Side-chain substitutions in a minibinder against an Akkermansia PepSY-like protein

The target is a beta-lactamase-inhibitor-like PepSY-like domain-containing protein from Akkermansia, represented by this sequence: MNLRKKLAFAVMALAIPSSWADIPESSVSSAAVFAVKKAWPRAGFIEWELSGSGKLYEAEFNINGFEFDVKVDPEGKILRVKEEIAVSALPGPVRAAALKPYPGGRIKEAEKVTEGGVIRYKVEVVDHLDDYDVLLTPEGDILYVDH

The starting design is a minibinder of 94 residues: SPPPLTKEKLLARVREAAEVVVNEAEPEYSKEEKERMTEEVYQSAKAKVEARLAEKGITDLNDPATEREIAAINSQALREGLKELAEKLEREAQ

Structure prediction before any mutation:
């Protein structure tokens, strides 16, 4: 489940909280729980974690087999949405650009990331025994690659 | 097909990537702190990208033979710039 993996850049840089910091929903602010359930009424069981040195929450859930990871503040403002998508749902420029550096590669997984109204795509490309996490703009500009 | 890559566009991608990696960071910083951190990461990564392009003699950013290498240069430069910022912040916390 690649949505739980942080980018390697972020893990090293700024004292990332453990993913083992699960908390019960009763410990999450009412505004945050309401905001997430209102935006995704079809979410099943929501796993909650502390984030941002305990100042933010991350909600993980599935809808129709697609994983979501939502960052939300205690006032219920949704800050970032990571949504697993079908590889076929990738924009054509994104799919082409992700594969171009890896001629024998294939796309294993795709994720749409929305933050501050800006959409980006994270694409996992498998090339032989190597996995590459490629972050792209909707236009297919490669921003960085995590190996 | 995408438009030709210029050095200006390459560095613009480095700046956007710096913003993304800083925004992924925890603990949550203020908008102003994130802007300052992004600029620090960008300037560090920019210098490394320029040095690596010069070192490898890469002058044509649109040469298919170097496409994978250019992506790797950007990503490594960002990784190094972010690591430098993290080490600086750790020293300041002591």
């Amino acid at each position: 489940m690649n949505l739980r993996k942080k980018l390697a850049f972020a893990v090293m840089a700024l004292a990332i909280p453990s993913s083992w910091a699960d908390i019960p929903e009763s410990s999450v602010s009412s505004a945050a729980v309401f905001a997430v359930k209102k935006a995704w009424p079809r979410a099943g069981f929501i796993e909650w974690e502390l984030s941002g040195s305990g100042k933010l929450y991350e909600a993980e859930f599935n809808i129709n087999g697609f994983e979501f990871d939502v960052k939300v503040d205690p006032e219920g403002k949704i800050l970032r949405v990571k949504e697993e998508i079908a590889v076929s749902a990738l924009p054509g420029p994104v799919r082409a650009a992700a594969l171009k550096p890896y001629p024998g590669g294939r796309i294993k997984e795709a994720e749409k990331v929305t933050e501050g109204g800006v959409i980006r795509y994270k694409v996992e490309v498998v090339d032989h025994l190597d996995d590459y996490d490629v972050l792209l703009t909707p236009e297919g500009d490669i921003l960085y690659v995590d190996h | 097909s995408p438009p030709p890559l210029t050095k200006e566009k390459l560095l613009a991608r480095v700046r956007e990537a710096a913003e993304v990696v800083v925004n992924e960071a925890e603990p949550e910083y203020s908008k102003e702190e994130k802007e300052r951190m992004t600029e620090e990461v960008y300037q560090s990564a920019k210098a490394k990208v320029e040095a690596r392009l010069a070192e490898k003699g890469i002058t044509d950013l649109n040469d298919p033979a170097t496409e994978r290498e250019i992506a790797a240069i950007n990503s490594q430069a960002l990784r190094e710039g972010l690591k430098e910022l993290a080490e600086k912040l750790e020293r300041e916390a002591q």

All structures and effects on binding described here are computed, and none has been measured.

The site centres on the target's strands, where L135, L143, Y144 and V145 offer a largely nonpolar surface. Binder helix 1 rests on it through A17, V20 and V21, while its R13, E16 and E24 form salt bridges with target D141, R120 and R80, respectively. Binder helix 3 lies against target Y144 and V145 and extends to target K100, P101 and Y102. The loop after binder helix 1 approaches target S53 and L56. Each variant makes one substitution in the best design so far and is compared with that design.

1. E26L replaces a glutamate in the binder's loop that sits close to another negative charge, target E58. The variant is predicted to bind far worse and is set aside. The model cannot place it reliably on the target, so the contacts do not explain why removing an apparent repulsion is so costly.

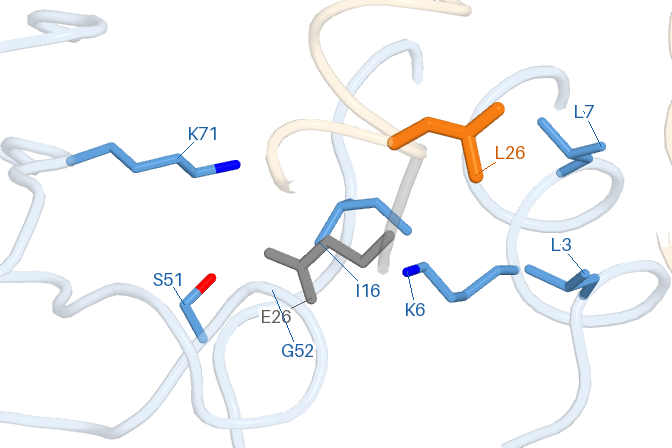
E26L, with the old side chain in gray, the new one in orange, and target residues including S51, G52 and K71 in blue. Only one of the repeated predictions is pictured each time, with dashes for its possible hydrogen bonds; some don't hold up in repeat predictions, and the text doesn't count them.

2. E24V puts a short, branched side chain in helix 1, where the glutamate pairs with target R80. The modelled interaction gets much weaker, and E24 stays. No dependable arrangement of the complex emerges. Valine cannot form the salt bridge and is also less suited to a helix, and either could contribute.

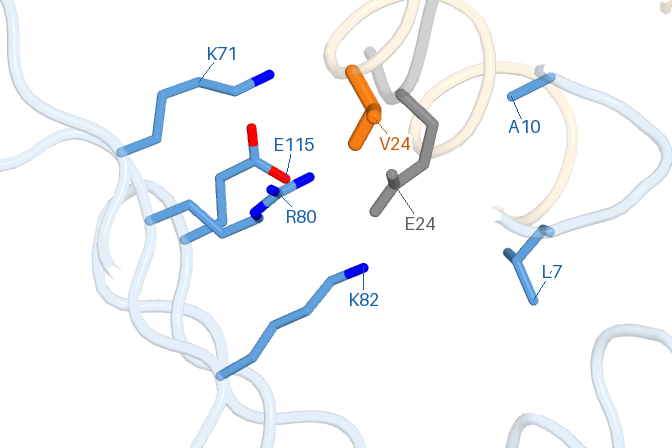
E24V laid onto the earlier design's pose, with target K71, R80, K82 and E115.

3. E28K reverses the charge of a loop residue that lies against target L56. This variant comes out far behind in the prediction, leaving the starting design in place. Its position on the target is uncertain. A positive charge may be unwelcome near target K55, although no modelled contact establishes this.

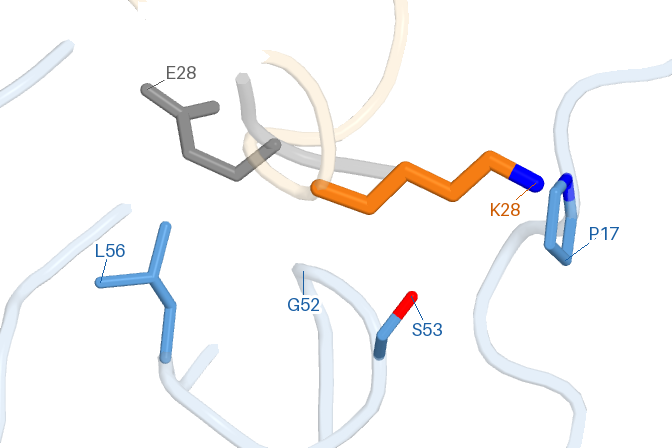
E28K with target P17, G52, S53 and L56.

4. A71I enlarges a helix 3 alanine that has no consistent contact with the target. The substitution is predicted to improve binding greatly and is carried forward. Isoleucine reaches target P101, I142 and V145. It probably fills a hydrophobic space that the methyl group of alanine leaves open, burying nonpolar surface on both partners.

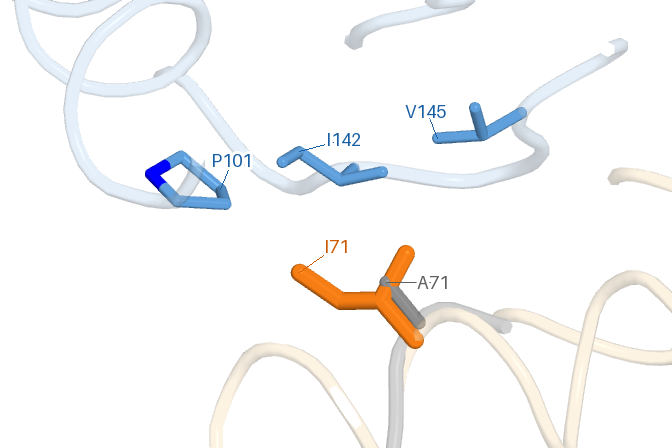
A71I with target P101, I142 and V145.

5. R79F changes a helix 3 arginine that, in the design carrying I71, leans on target Y144 and hydrogen-bonds to the backbone of target V145. By the model, the variant is much less likely to bind, and R79 is retained. There is no trustworthy structure to inspect, but a phenyl ring cannot donate that hydrogen bond, which is a plausible cause.

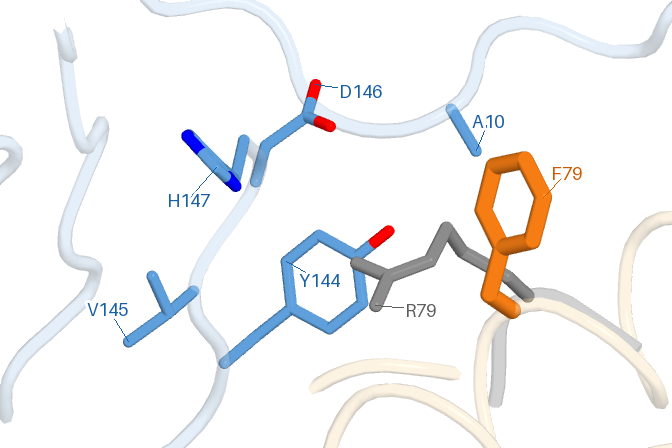
R79F laid onto the earlier design's pose, with target Y144, V145, D146 and H147.

6. E24Y exchanges the helix 1 glutamate, now paired with target K82, for an aromatic residue. It is predicted to impair binding and is not kept. The tyrosine rests against target R80, and binder R79 gains a hydrogen bond to target Y144, but the salt bridge is gone. Together with E24V, this suggests that the basic patch formed by target R80 and K82 prefers a carboxylate to neutral packing.

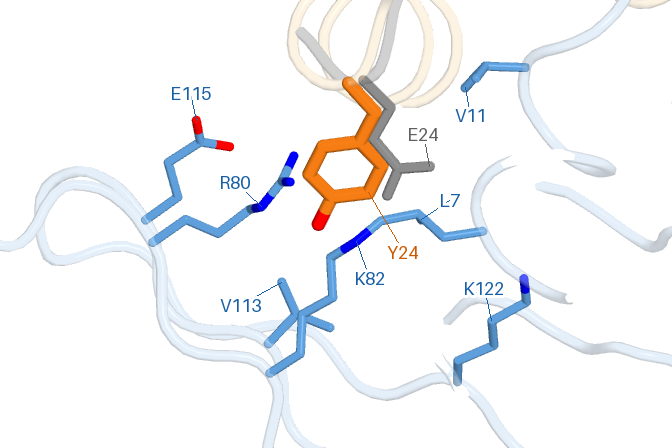
E24Y with target residues including R80, K82, E115 and K122.

7. L11F alters a helix 1 leucine that makes no lasting contact with the target. Predicted binding is essentially unchanged, so the leucine stays. Phenylalanine finds no partner either, presumably because this position lies outside the interface.

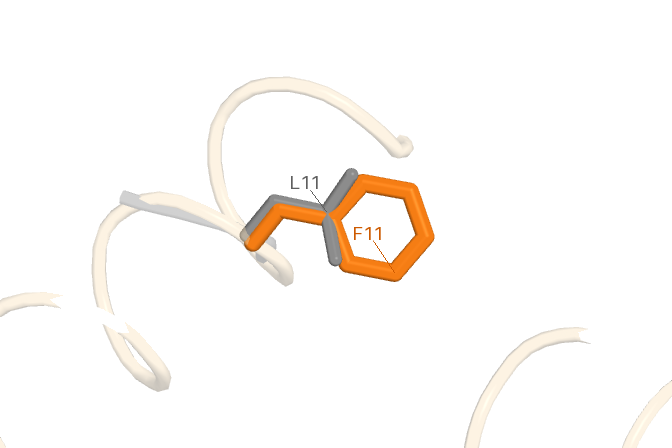
L11F, with no target residue near enough to be drawn.

8. E19Q removes the charge from a helix 1 residue that only grazes target R120. The variant comes out level in the prediction and is not adopted. Glutamine holds no regular contact, and as the binder shifts, its E26 moves away from target E58 and its R68 leaves target P101. The charge at position 19 seems to contribute little.

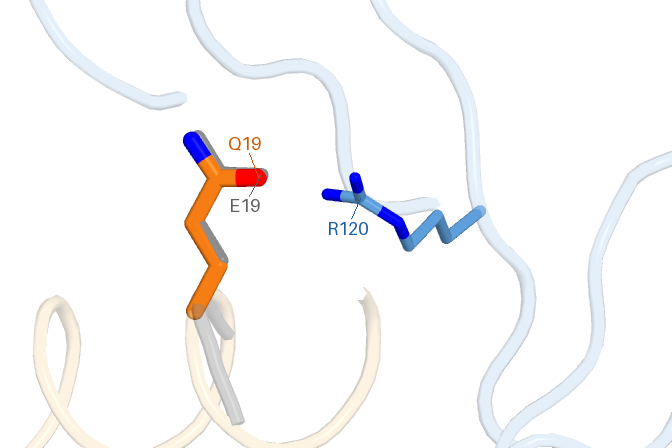
E19Q with target R120.

9. R68K shortens a basic side chain in helix 3 that touches target P101 and Y102 and hydrogen-bonds to target Y132. The modelled interaction is about as strong as before, and R68 remains. In a shifted complex, lysine keeps only the contact with target Y102. The arginine's hydrogen bond therefore appears dispensable, at least when a long, positive side chain takes its place.

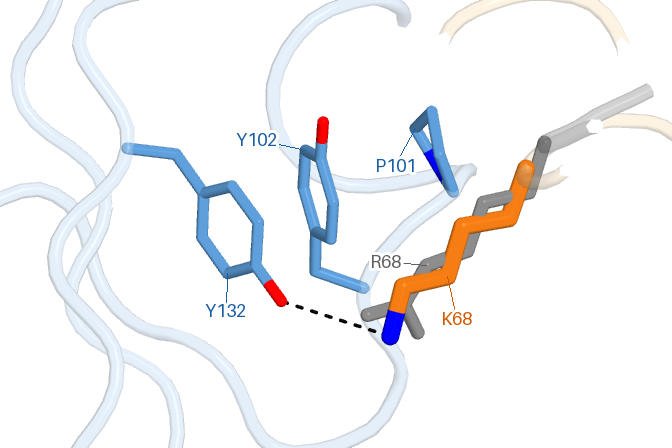
R68K with target P101, Y102 and Y132.

10. S75Y places a large ring in helix 3, where serine fits against target Y144 and V145 and hydrogen-bonds to the latter's backbone. The variant is predicted to bind much worse and is dropped. Tyrosine still touches both residues, reaches target L14 and D146, and hydrogen-bonds to that aspartate. However, the binder moves, its positions 75 and 79 lose their bonds to the target V145 backbone, and its I71 parts from target I142. The ring probably prevents the close approach that these interactions require.

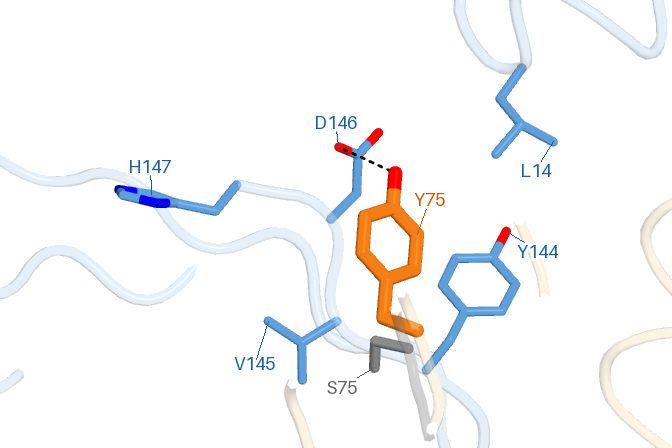
S75Y with target L14, Y144, V145, D146 and H147.

11. P27D swaps a loop proline, in glancing contact with target S53, for an acid. The prediction shows no appreciable change, and the proline is kept. Aspartate meets target L56 and forms a salt bridge with target K71, while the repositioned binder brings its E28 against target S53 and its E26 away from target E58. The new ion pair may only repay the cost of shedding water and giving up proline's rigidity.

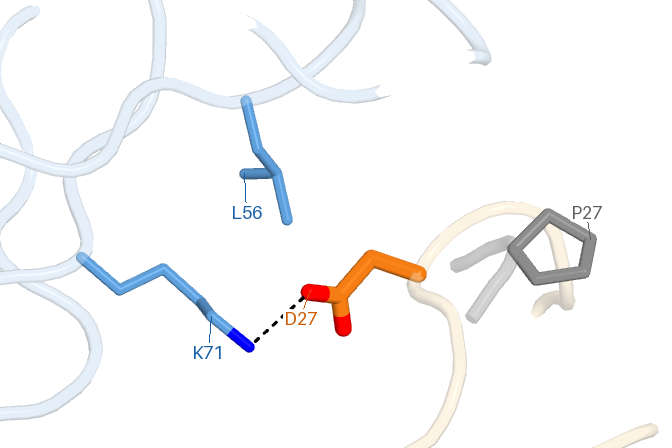
P27D, with the old binder laid onto the new pose beside target L56 and K71.

12. E90F introduces an aromatic residue late in helix 3, where glutamate has no regular target partner. The variant is about equally likely to bind, by the model, and is not carried forward. Phenylalanine settles against target L7 and A10. With the accompanying shift, binder A25, E28 and Y29 meet target F9, K55 and M1, respectively, and binder R68 loses target P101. Extra contact with the target's N-terminal segment seems to bring little net benefit.

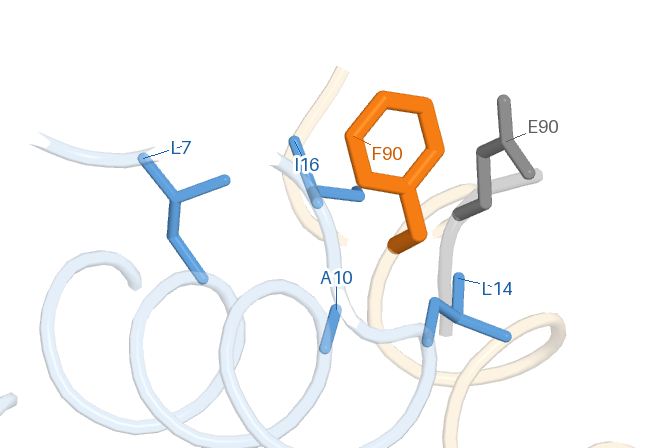
E90F with target L7, A10, L14 and I16.

13. E67L replaces a helix 3 glutamate that lies along target K100 and pairs with its charge. Modelled binding holds steady, and the best design so far is unchanged. Leucine contacts target K100 and P101, and the binder adjusts so that its P27 meets target W20 and its E26 leaves target E58. Nonpolar packing may roughly compensate for the lost salt bridge.

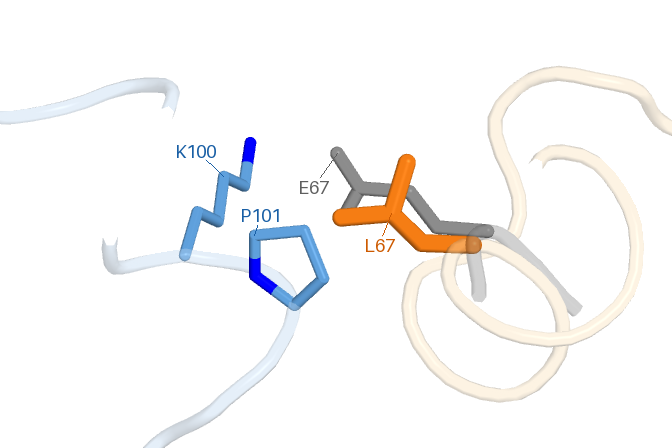
E67L with target K100 and P101.

14. V21L lengthens a helix 1 residue that, in the best design so far, only brushes target A10. The variant comes out ahead in the prediction, and L21 is carried forward with I71. Leucine lies against target Y144, and in the altered pose binder R79 hydrogen-bonds to that tyrosine while binder E26 pairs with target K71. The longer side chain probably seats helix 1 better against the aromatic ring, and leucine's preference for helices may help.

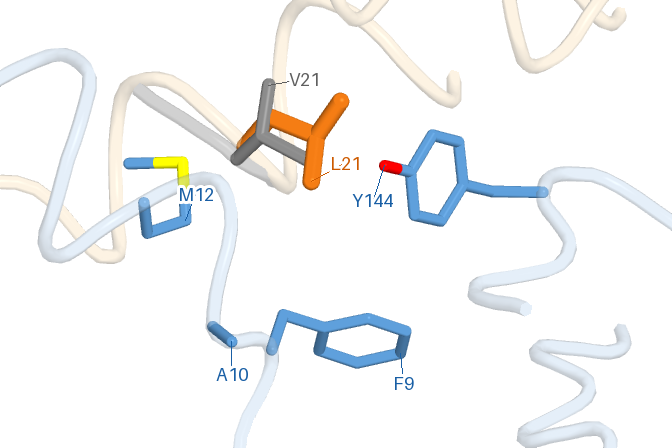
V21L with target F9, A10, M12 and Y144.

15. E28Q neutralizes the loop glutamate, which now makes only light contact with target S53 and L56. It is predicted to leave binding much as it is, so E28 stays. Glutamine skims target G52 and S53, and binder E26 gains a hydrogen bond to the backbone of target G52. A negative charge seems unnecessary here. The penalty for E28K may instead reflect its positive charge, or the earlier design in which it is tested.

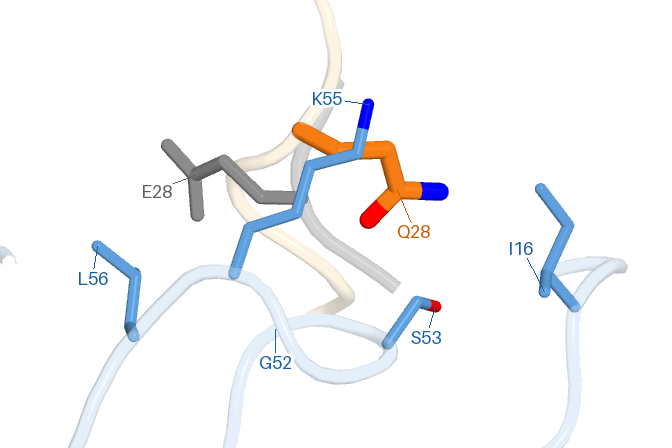
E28Q with target I16, G52, S53, K55 and L56.

16. L78I moves the branch point of a helix 3 side chain that rests on target Y144. Neither design comes out clearly ahead in the prediction, and L78 is retained. Isoleucine preserves the contact, suggesting that either aliphatic shape serves. The binder also shifts and its E26 loses the salt bridge with target K71, at no evident net cost.

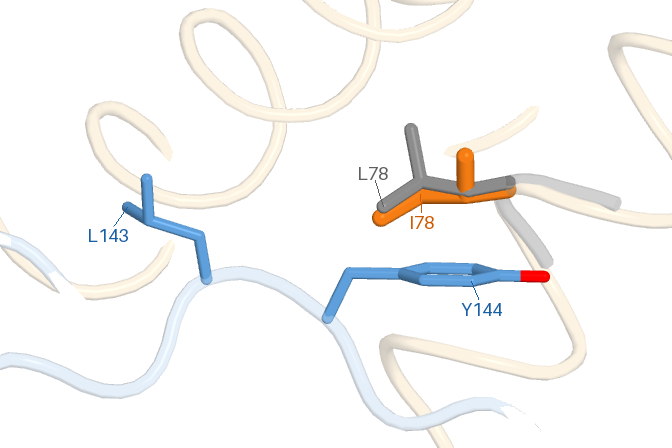
L78I with target L143 and Y144.

17. E26Y replaces the loop glutamate that now touches target W20 and pairs with target K71. The modelled interaction gets stronger, and the substitution is kept. Tyrosine itself has no persistent target contact, but the binder resettles with its N23 against target E115 and its P27 against target L56 and K71. The benefit may thus be indirect, arising from the placement of the loop. Loss of charge alone is an insufficient explanation, since E26L fares so poorly, though in a different background.

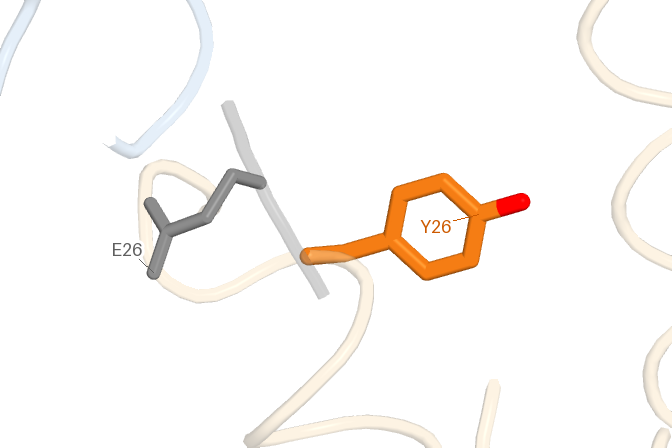
E26Y, with the old binder laid onto the new pose and no target residue close enough to be drawn.

The best design overall combines V21L, E26Y and A71I. It is predicted to bind far better than the starting design, and its interface is modelled with confidence. Its sequence is: SPPPLTKEKLLARVREAAEVLVNEAYPEYSKEEKERMTEEVYQSAKAKVEARLAEKGITDLNDPATEREIIAINSQALREGLKELAEKLEREAQ

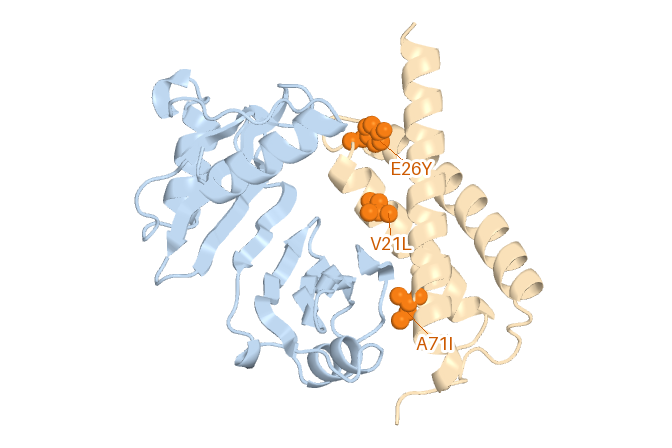
The whole final complex, with the target in pale blue, the binder in pale orange, and binder L21, Y26 and I71 as orange spheres.

Against this target, the predictions favor aliphatic side chains long enough to reach the nonpolar surface. In the binder, isoleucine at 71 meets target P101, I142 and V145, while leucine at 21 and either leucine or isoleucine at 78 cover target Y144. They also favor a small serine at 75 and a hydrogen-bonding arginine at 79, both directed at the backbone of target V145, and an acid at 24 facing target R80 and K82. Binder R13, E16, A17 and V20 make the same contacts in the starting and final designs, although no variant tests them.

The model tolerates the substitutions tried at binder positions 11, 19, 27, 67, 68 and 90, and favors tyrosine at 26 for reasons that remain uncertain. The changes it argues against are bulky rings at 75 or 79, loss of the acid at 24 and, at least in the starting design, leucine at 26 or lysine at 28. Added contacts at the edges bring little predicted gain in themselves, and are best avoided when they disturb the fit of helix 3 around target V145.